The surface covered by this 63-residue minibinder is a mixture of strands, helices and loops on the glutamine-binding periplasmic protein of Ensifer sp. M14. It presents tyrosines, phenylalanines and aliphatic side chains alongside charged groups. The binder's first helix lies along it, with further contacts from the loops and third helix.

Target sequence: MIVSGIYINDKRRETYDGVSYMKSATAMVTKAGSDAIKVPEDLSGKVIALEAGAYYKQERIEPLNKVLAAKGQAPVEVQEYPTQQAAYQQVLVGRVDATMTEEAEGAYRASRSDGTLQLPYIWASDFTYGIYSRRGDSDAAQIKAGLKTLKEQGFFTGIAKKYGLDPALFDVDYDR

Starting binder: SHIHIPSKISLLINLRIIYRILKEAGLDTKKVLRKILREAMKHIDEFDDDIQKMVDEIKEELQ

Here is the predicted structure of the unmutated complex.
């Protein structure tokens, strides 16, 4: 029985079989045409717009600010907005220097932006999207077989082209 | 124990992918995916042409 189609982690694998199919990574998004920001440390003294309630402030920016402080460098200023779309607008109008979002969303929005947005940096992540099923069923084996067939048919290449995604997002270990 | 909730765009992309994987696996899932789509739509508070196009494509595929 299928129980979930979201992130896989070790805790869920204690109870369920999980099949990973797509990477879940975080992207930095900036206005295209600027080389000022290429890596997270380039945000020193800059302003980043984030969707309110997004985990990126605690998980990405706060650790970065500790690193910057240890080097005697100015912190990244966070400005929070009601929606991710509002954060994109602040980047586009030049009110802030960057935003952050999930790589797949950022890539899609950039591909639809007529070349006005870019993804200069992708944070490494061990998280993947997966499908969970009860152990003792053949569902996980059926899901893996279906994944292999779809990959051979070019389905994931087609999805990547359709949404402007990096096809490497689908290069995952199905058992991880 | 809760994993980060996908962005609205990524959620819709993932719903489409999950449907195709489960269909290829021979698992009957349309009813479950329609329920998940309805629940996901409650969390979309900004509705642009790109999101509408993706929603329409998913609904058509789930018919």
């Amino acid at each position: 029985m299928i129980v979930s189609g979201i992130y896989i982690n070790d805790k869920r694998r204690e109870t369920y079989d999980g099949v990973s199919y797509m990477k879940s990574a975080t992207a930095m998004v900036t206005k295209a045409g600027s080389d000022a920001i290429k890596v997270p440390e380039d945000l020193s003294g800059k302003v980043i717009a984030l969707e309110a309630g997004a985990y990126y402030k605690q998980e990405r920016i706060e650790p970065l600010n500790k690193v910057l402080a240890a080097k005697g460098q100015a912190p990244v200023e966070v400005q929070e907005y009601p929606t991710q779309q509002a954060a994109y607008q602040q980047v586009l109008v030049g009110r802030v220097d960057a935003t952050m979002t999930e790589e797949a969303e950022g890539a899609y929005r950039a591909s639809r932006s007529d070349g006005t947005l870019q993804l200069p940096y992708i944070w490494a992540s061990d998280f993947t999207y997966g499908i969970y099923s009860r152990r003792g069923d053949s569902d996980a084996a059926q899901i893996k077989a279906g994944l292999k067939t779809l990959k051979e048919q070019g389905f994931f290449t087609g999805i990547a082209k359709k949404y402007g995604l990096d096809p490497a997002l689908f290069d995952v270990d199905y058992d991880r | 124990s809760h994993i980060h909730i996908p962005s609205k765009i990524s959620l819709l992309i993932n719903l489409r992918i999950i449907y195709r994987i489960l269909k290829e696996a021979g698992l009957d899932t349309k009813k479950v995916l329609r329920k998940i789509l309805r629940e996901a739509m409650k969390h979309i508070d900004e509705f642009d042409d790109d999101i509408q196009k993706m929603v329409d494509e998913i609904k058509e595929e789930l018919q």

All structures and outcomes described here are a structural model's predictions, plausible but never measured. Each design changes the reference, meaning the best binder so far, and changes are carried forward only when they improve on it.

## Design 1

Problem: What does H4M + R16L, in the opening loop and first helix, do to the starting binder?

Solution: It is predicted to be harmless, but no better. Met4 keeps the backbone hydrogen bond to target Tyr7 and trades target Tyr55 and Phe127 for Thr26. Leu16 removes a positive charge near target Lys162 but forfeits a hydrogen bond to target Tyr163, so the effects may cancel.

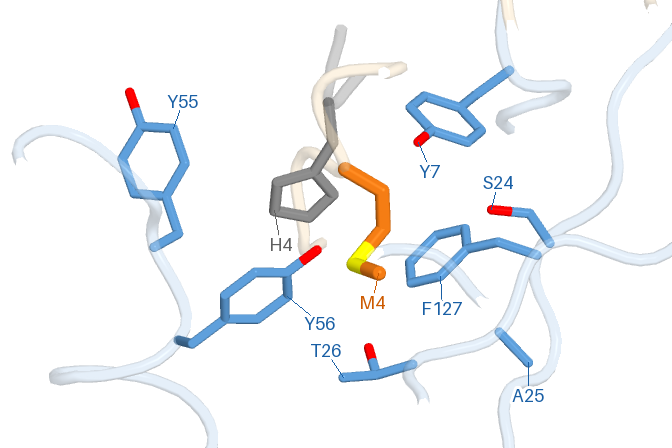
H4M near target Tyr7, Thr26 and Tyr55, with the old side chain gray, the new one orange and target residues blue. Here and below, any dashes link polar atoms that lie close in one sampled model; a bond that most other predictions lack is treated as absent in the text.

## Design 2

Problem: How does I13F + R20K + L27R + E57H fare?

Solution: The modelled interface deteriorates. Phe13 reaches additional hydrophobic residues, and Lys20 preserves the arginine's packing. Arg27 forms a salt bridge with target Asp139 but leaves target Ile143, while His57 loses the salt bridge to target Lys162. No single change can be blamed.

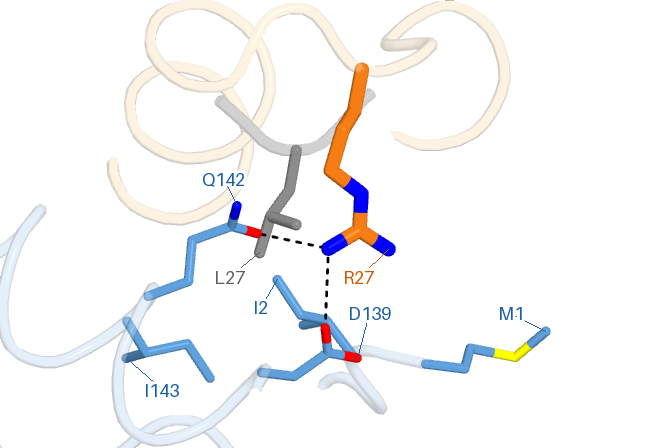
L27R beside target Asp139, Gln142 and Ile143.

## Design 3

Problem: What follows from two loop changes, I3M + L27N?

Solution: The design matches the reference in silico. Binder position 3 has no lasting contact either way. Asn27 gives up leucine's packing against target Asp139 and Ile143, perhaps offset by new hydrogen bonds from binder Glu46 and Glu57.

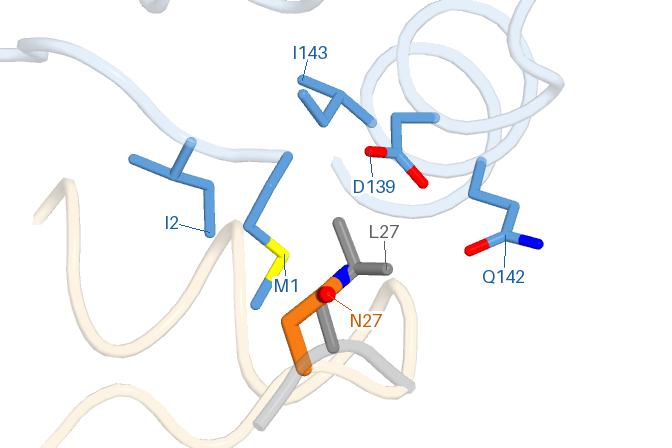
L27N near target Ile2, Asp139 and Gln142.

## Design 4

Problem: What is the effect of I3K + S7I + I13R + L22G?

Solution: A large predicted loss. The binder cannot be placed reliably, so only the old contacts offer clues. Isoleucine cannot reproduce the side-chain hydrogen bonds from binder Ser7 to target Glu102 and Glu105. Arg13 brings charge where isoleucine met target Tyr163, and Gly22 lacks the side chain that touched target Ile2, Ile131 and Ile143.

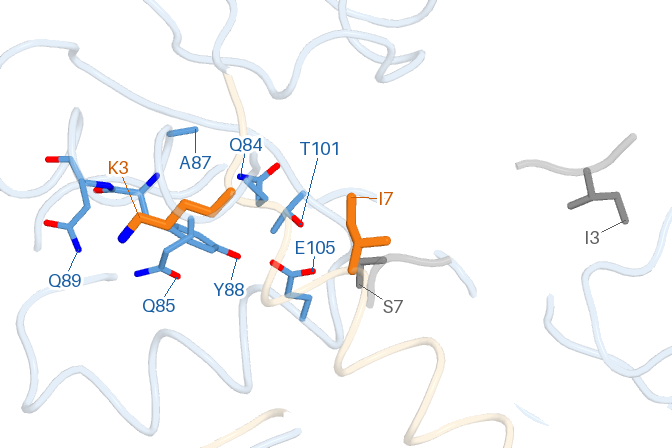
S7I and I3K laid onto the earlier pose, with target Gln85, Tyr88 and Glu105.

## Design 5

Problem: How does the first helix respond to N14M + I21F?

Solution: The design underperforms in silico. Met14 loses asparagine's hydrogen bond to target Tyr21 and its contact with target Tyr129. Binder Ile21 sits among target Tyr21, Ile131, Leu147, Leu150 and Phe156, whereas phenylalanine meets Ile143 and Gly146 instead, suggesting that the ring fits this pocket poorly.

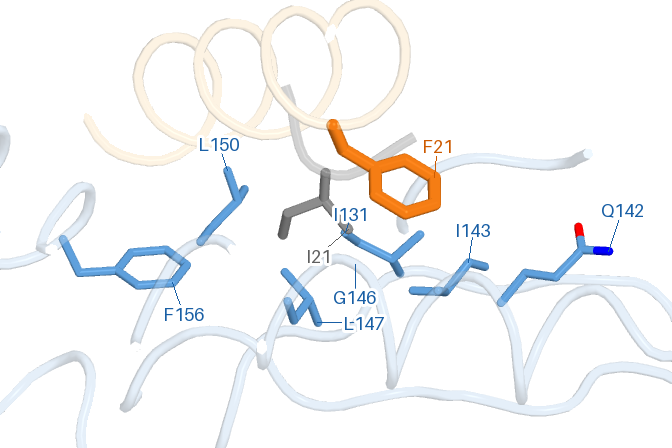
I21F among target Ile131, Ile143, Gly146 and Leu147.

## Design 6

Problem: Where does H4W + R20D + L22Y + D45T leave the interface?

Solution: There is no predicted gain or loss. Trp4 still lies against target Tyr7 and Tyr55, and Tyr22 touches the same three target isoleucines as leucine, so both sites appear to accept large rings. Asp20 keeps target Phe155 but loses Leu150, and Thr45 gives up only a marginal contact.

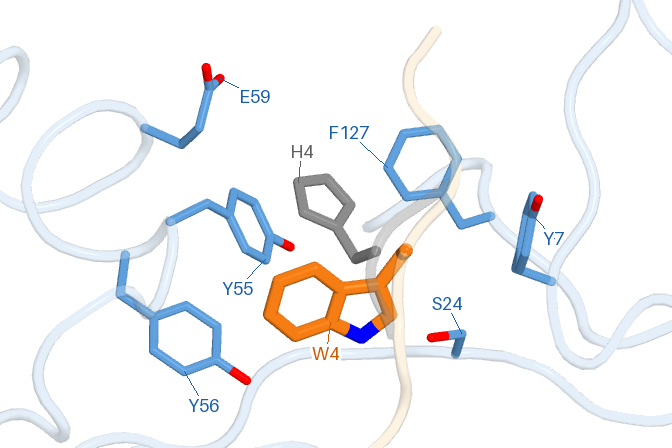
H4W beside target Tyr7, Tyr55 and Tyr56.

## Design 7

Problem: What happens with I21M + I51Y, in the first and third helices?

Solution: The modelled interface deteriorates sharply. Met21 retains most of isoleucine's pocket contacts, and binder position 51 only grazes target Arg109 before and after. Binder Leu22 loses target Ile131, and binder Ala25 loses its hydrogen bond to target Gln142, but the contacts hardly explain so large a drop.

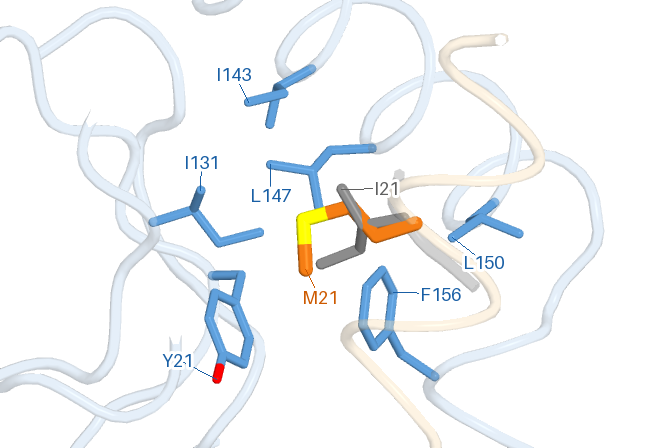
I21M among target Tyr21, Ile131, Leu147 and Leu150.

## Design 8

Problem: Does I5L + A25S alter the prediction?

Solution: Hardly; the pair is predicted to be harmless. Leu5 loses only a glancing contact with target Tyr7. At the end of the first helix, Ser25 adds a hydrogen bond to the backbone of target Gln142 but stops touching Ile143, apparently an even trade.

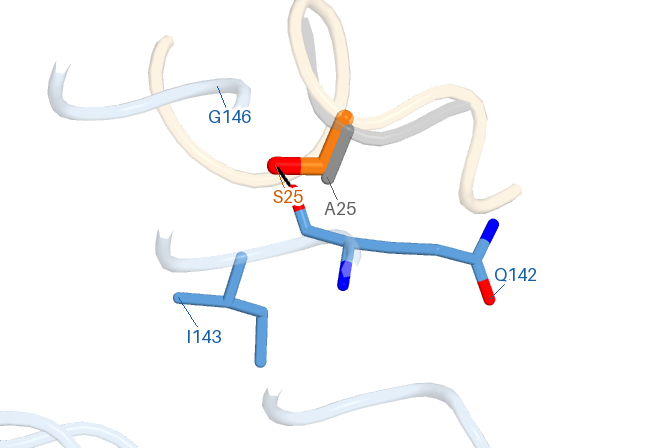
A25S beside target Gln142, Ile143 and Gly146.

## Design 9

Problem: What comes of reversing two charges in the second and third helices, K31E + K53E?

Solution: A predicted gain, and this design becomes the reference. Neither position holds a lasting target contact before or after, but the binder shifts. Its Asp48 gains a salt bridge to target Lys162, its Arg16 no longer sits near that lysine, and its Ile17 reaches target Phe156. The benefit seems indirect, possibly arising from the more negative overall charge.

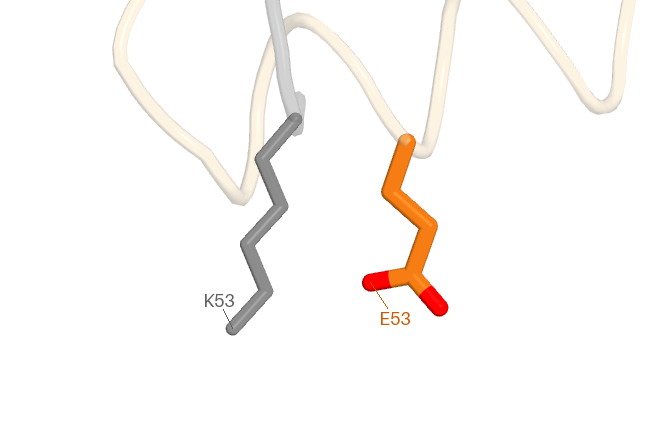
K53E, with the old binder laid onto the new pose and no target residue close enough to draw.

## Design 10

Problem: How does K8A + I18D, both in the first helix, compare with this reference?

Solution: It is predicted to be harmful. Asp18 keeps isoleucine's contacts with target Tyr21 and Ile131 and adds hydrogen bonds to target Ser4, Gly5 and Tyr21. Binder position 8 stays out of contact. Elsewhere, binder Asp48 loses its bonds to target Lys162 and Tyr163, which may matter more, though neither change clearly accounts for that.

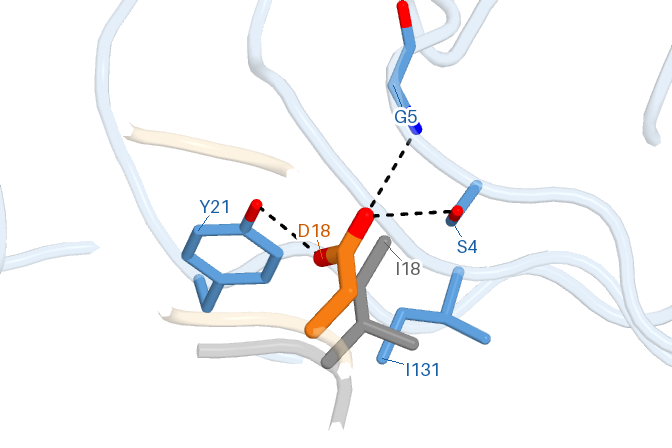
I18D among target Ser4, Gly5, Tyr21 and Ile131.

## Design 11

Problem: What do an aspartate and three methionines, S1D + I5M + I21M + L22M, bring?

Solution: The design draws level with the reference in silico. Asp1 and Met5 scarcely engage the target. Met21 still touches target Ile131, Ile143 and Leu147, and Met22 keeps Ile131. Methionine is thus tolerable at binder position 21 here, hinting that I51Y or the different background mattered in design 7.

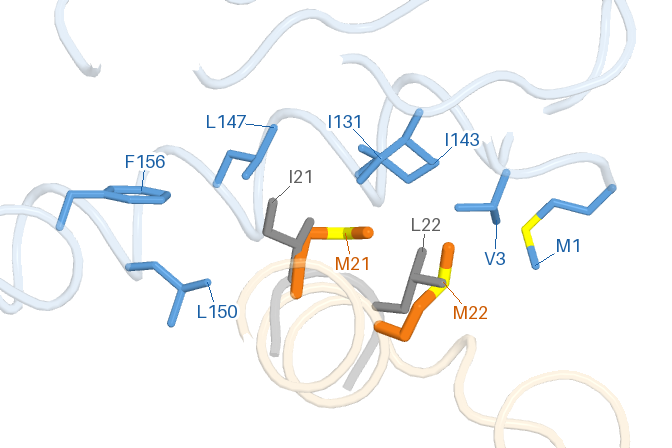
I21M and L22M near target Ile131, Ile143 and Leu147.

## Design 12

Problem: What is the result of S7E + I9N + N14S + I21A?

Solution: A predicted loss, with the binder in a different pose. Glu7 loses serine's hydrogen bond to target Glu105 and lands near another acid, target Glu51. Asn9 leaves target Tyr108, although Ser14 still bonds to target Tyr21. Ala21, probably too small for isoleucine's pocket, touches only target Ile159.

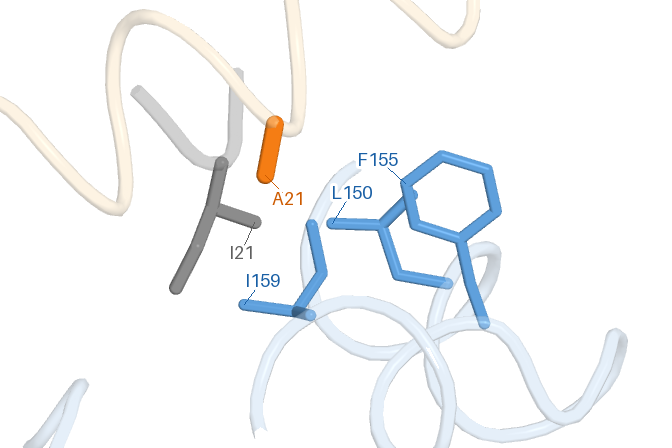
I21A near target Leu150, Phe155 and Ile159, with the old binder laid onto the new pose.

## Design 13

Problem: How do four polar replacements, I5Q + P6E + I18T + I21Q, perform?

Solution: They are predicted to be very harmful. The binder shifts, and although Gln5 finds new contacts, Thr18 loses target Tyr21 and Ile131. Gln21 exchanges hydrophobic packing for a hydrogen bond to the backbone of target Ile143. Binder Ser10 and Asn14 also lose hydrogen bonds, suggesting a poorly seated helix.

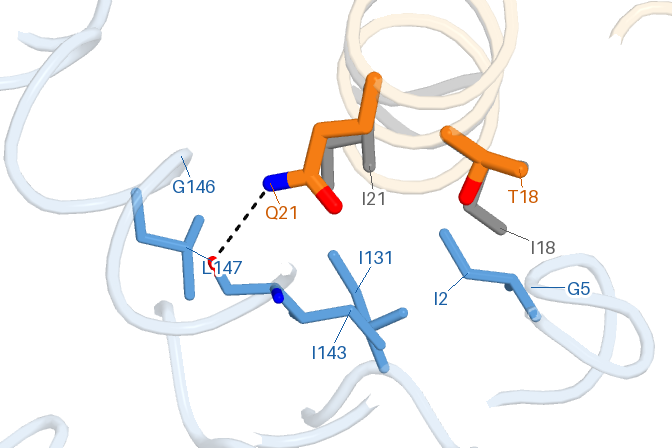
I21Q and I18T near target Ile131, Ile143 and Gly146, with the old binder laid onto the new pose.

## Design 14

Problem: What about I5Q + V32N, in the opening loop and second helix?

Solution: The modelled interface holds steady. Gln5 picks up target Tyr7, and Asn32 touches target Ile2 where valine touched Met1. Binder Leu22 loses its packing without evident net cost. Both changed sites seem to tolerate polar side chains.

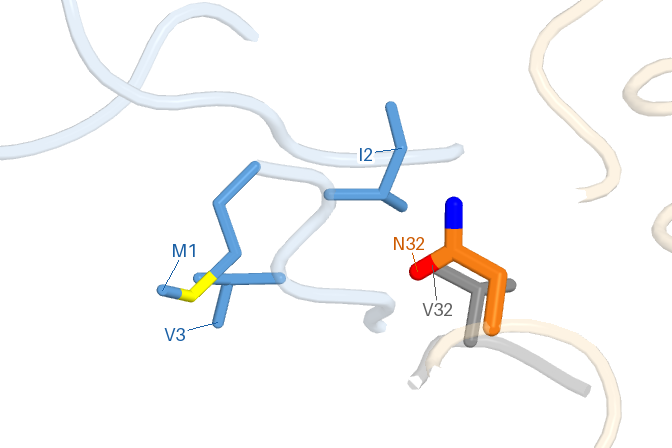
V32N beside target Met1, Ile2 and Val3.

## Design 15

Problem: What does I13A + R20N do along the first helix?

Solution: The design underperforms badly in silico. Ala13 still touches target Tyr163, while Asn20 keeps target Phe155 but loses Leu150. Binder Asp48 and Asp49 lose their bonds to target Tyr163 and Lys162, respectively. Since design 6 tolerates a short residue at position 20, suspicion leans toward the lost bulk at 13, without proof.

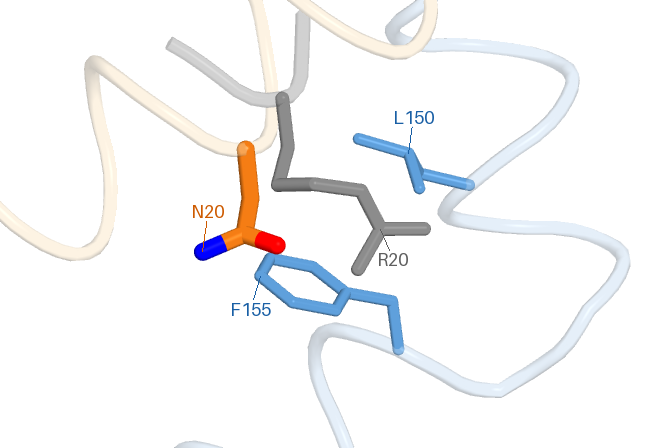
R20N beside target Leu150 and Phe155.

## Design 16

Problem: How does I3P + S10T + I18D + E24A fare?

Solution: The modelled interface improves, and all four changes enter the reference. Thr10 keeps serine's hydrogen bond to target Glu102 and now packs against it and Tyr129, though the bond to that tyrosine goes. Asp18 bonds to the hydroxyls of target Ser4 and Tyr21 while still touching Ile131. Pro3 only brushes the target, and Ala24 retains just target Gly146. I18D also appears in the losing design 10, so its value may depend on its companions.

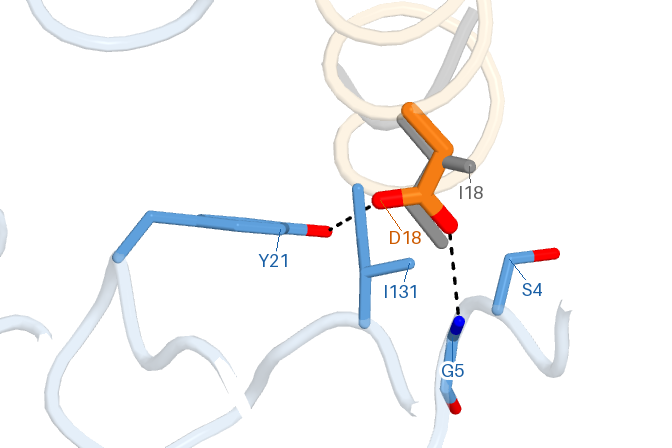
I18D with target Ser4, Gly5, Tyr21 and Ile131.

## Design 17

Problem: What happens when a proline joins three reversions in K8P + T10S + D18I + E31K?

Solution: The result is a predicted loss. Ile18 cannot make aspartate's hydrogen bonds, and Ser10 swaps packing against target Tyr129 for a hydrogen bond. Lys31 remains out of contact, and Pro8 skims target Glu105. The pose shifts, which could reflect either the reversions or proline's constraint on the backbone.

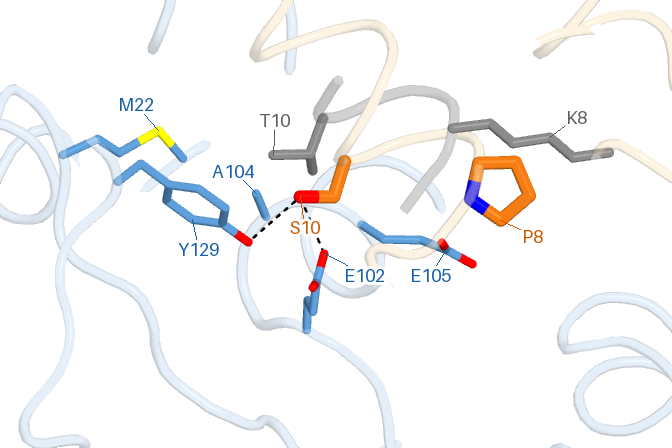
T10S and K8P near target Glu102, Glu105 and Tyr129.

## Design 18

Problem: What is the effect of N14D + L27A, in the first helix and the following loop?

Solution: The pair is predicted to be strongly harmful. Asp14 bonds to target Gly5 and Tyr21 but loses asparagine's packing against target Tyr21 and Tyr129. Ala27 no longer reaches target Asp139, Gln142 or Ile143. Design 3 tolerates losing similar loop contacts, so Asp14, a second acid one turn from binder Asp18, may be the larger problem.

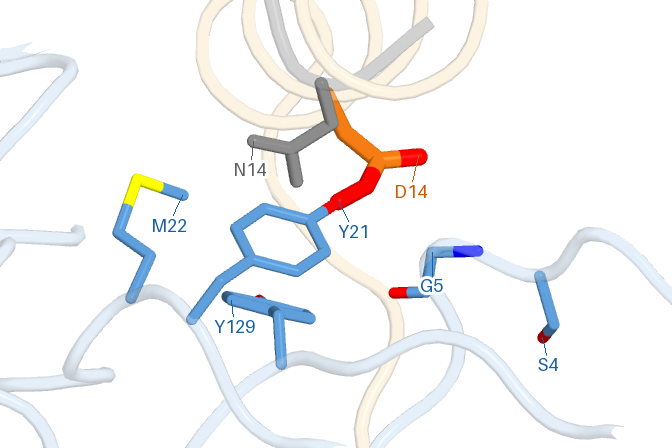
N14D among target Gly5, Tyr21 and Tyr129.

## What the target wants

The best binder overall is design 16, which carries I3P + S10T + I18D + E24A + K31E + K53E and far outperforms the start in silico.

Final binder: SHPHIPSKITLLINLRIDYRILKAAGLDTKEVLRKILREAMKHIDEFDDDIQEMVDEIKEELQ

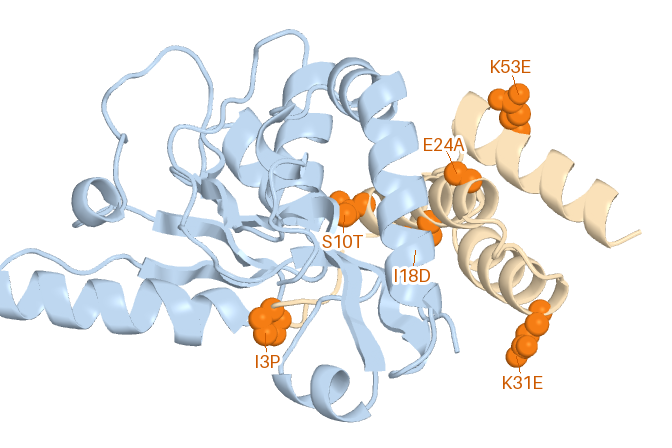
The final complex, with the target pale blue, the binder pale orange and side chains that differ from the start as orange spheres.

The predictions favor a first helix with an aliphatic core. Binder Ile21 fills the pocket of target Tyr21, Ile131, Ile143, Leu147 and Leu150, flanked by binder Ile17 and Leu22. Binder Ile9 and Ile13 rest on target Tyr108 and Tyr163, respectively.

Beside that core, they favor short polar side chains: binder Ser7 and Thr10 at target Glu102, a neutral Asn14 against target Tyr21 and Tyr129, and, in this combination, Asp18 at target Ser4 and Tyr21. Binder Asp48, Asp49 and Asp50 pair with target Lys162, and glutamates at binder positions 31 and 53 are jointly favored without direct contact. Binder positions 3, 4 and 5 accept varied residues.

Because every design combines changes, the warnings are inferences. The predictions argue against an aromatic, tiny or polar residue at binder position 21, against replacing Ser7, Ile13 or Asn14, and against counting a new hydrogen bond as progress when packing is lost to make it.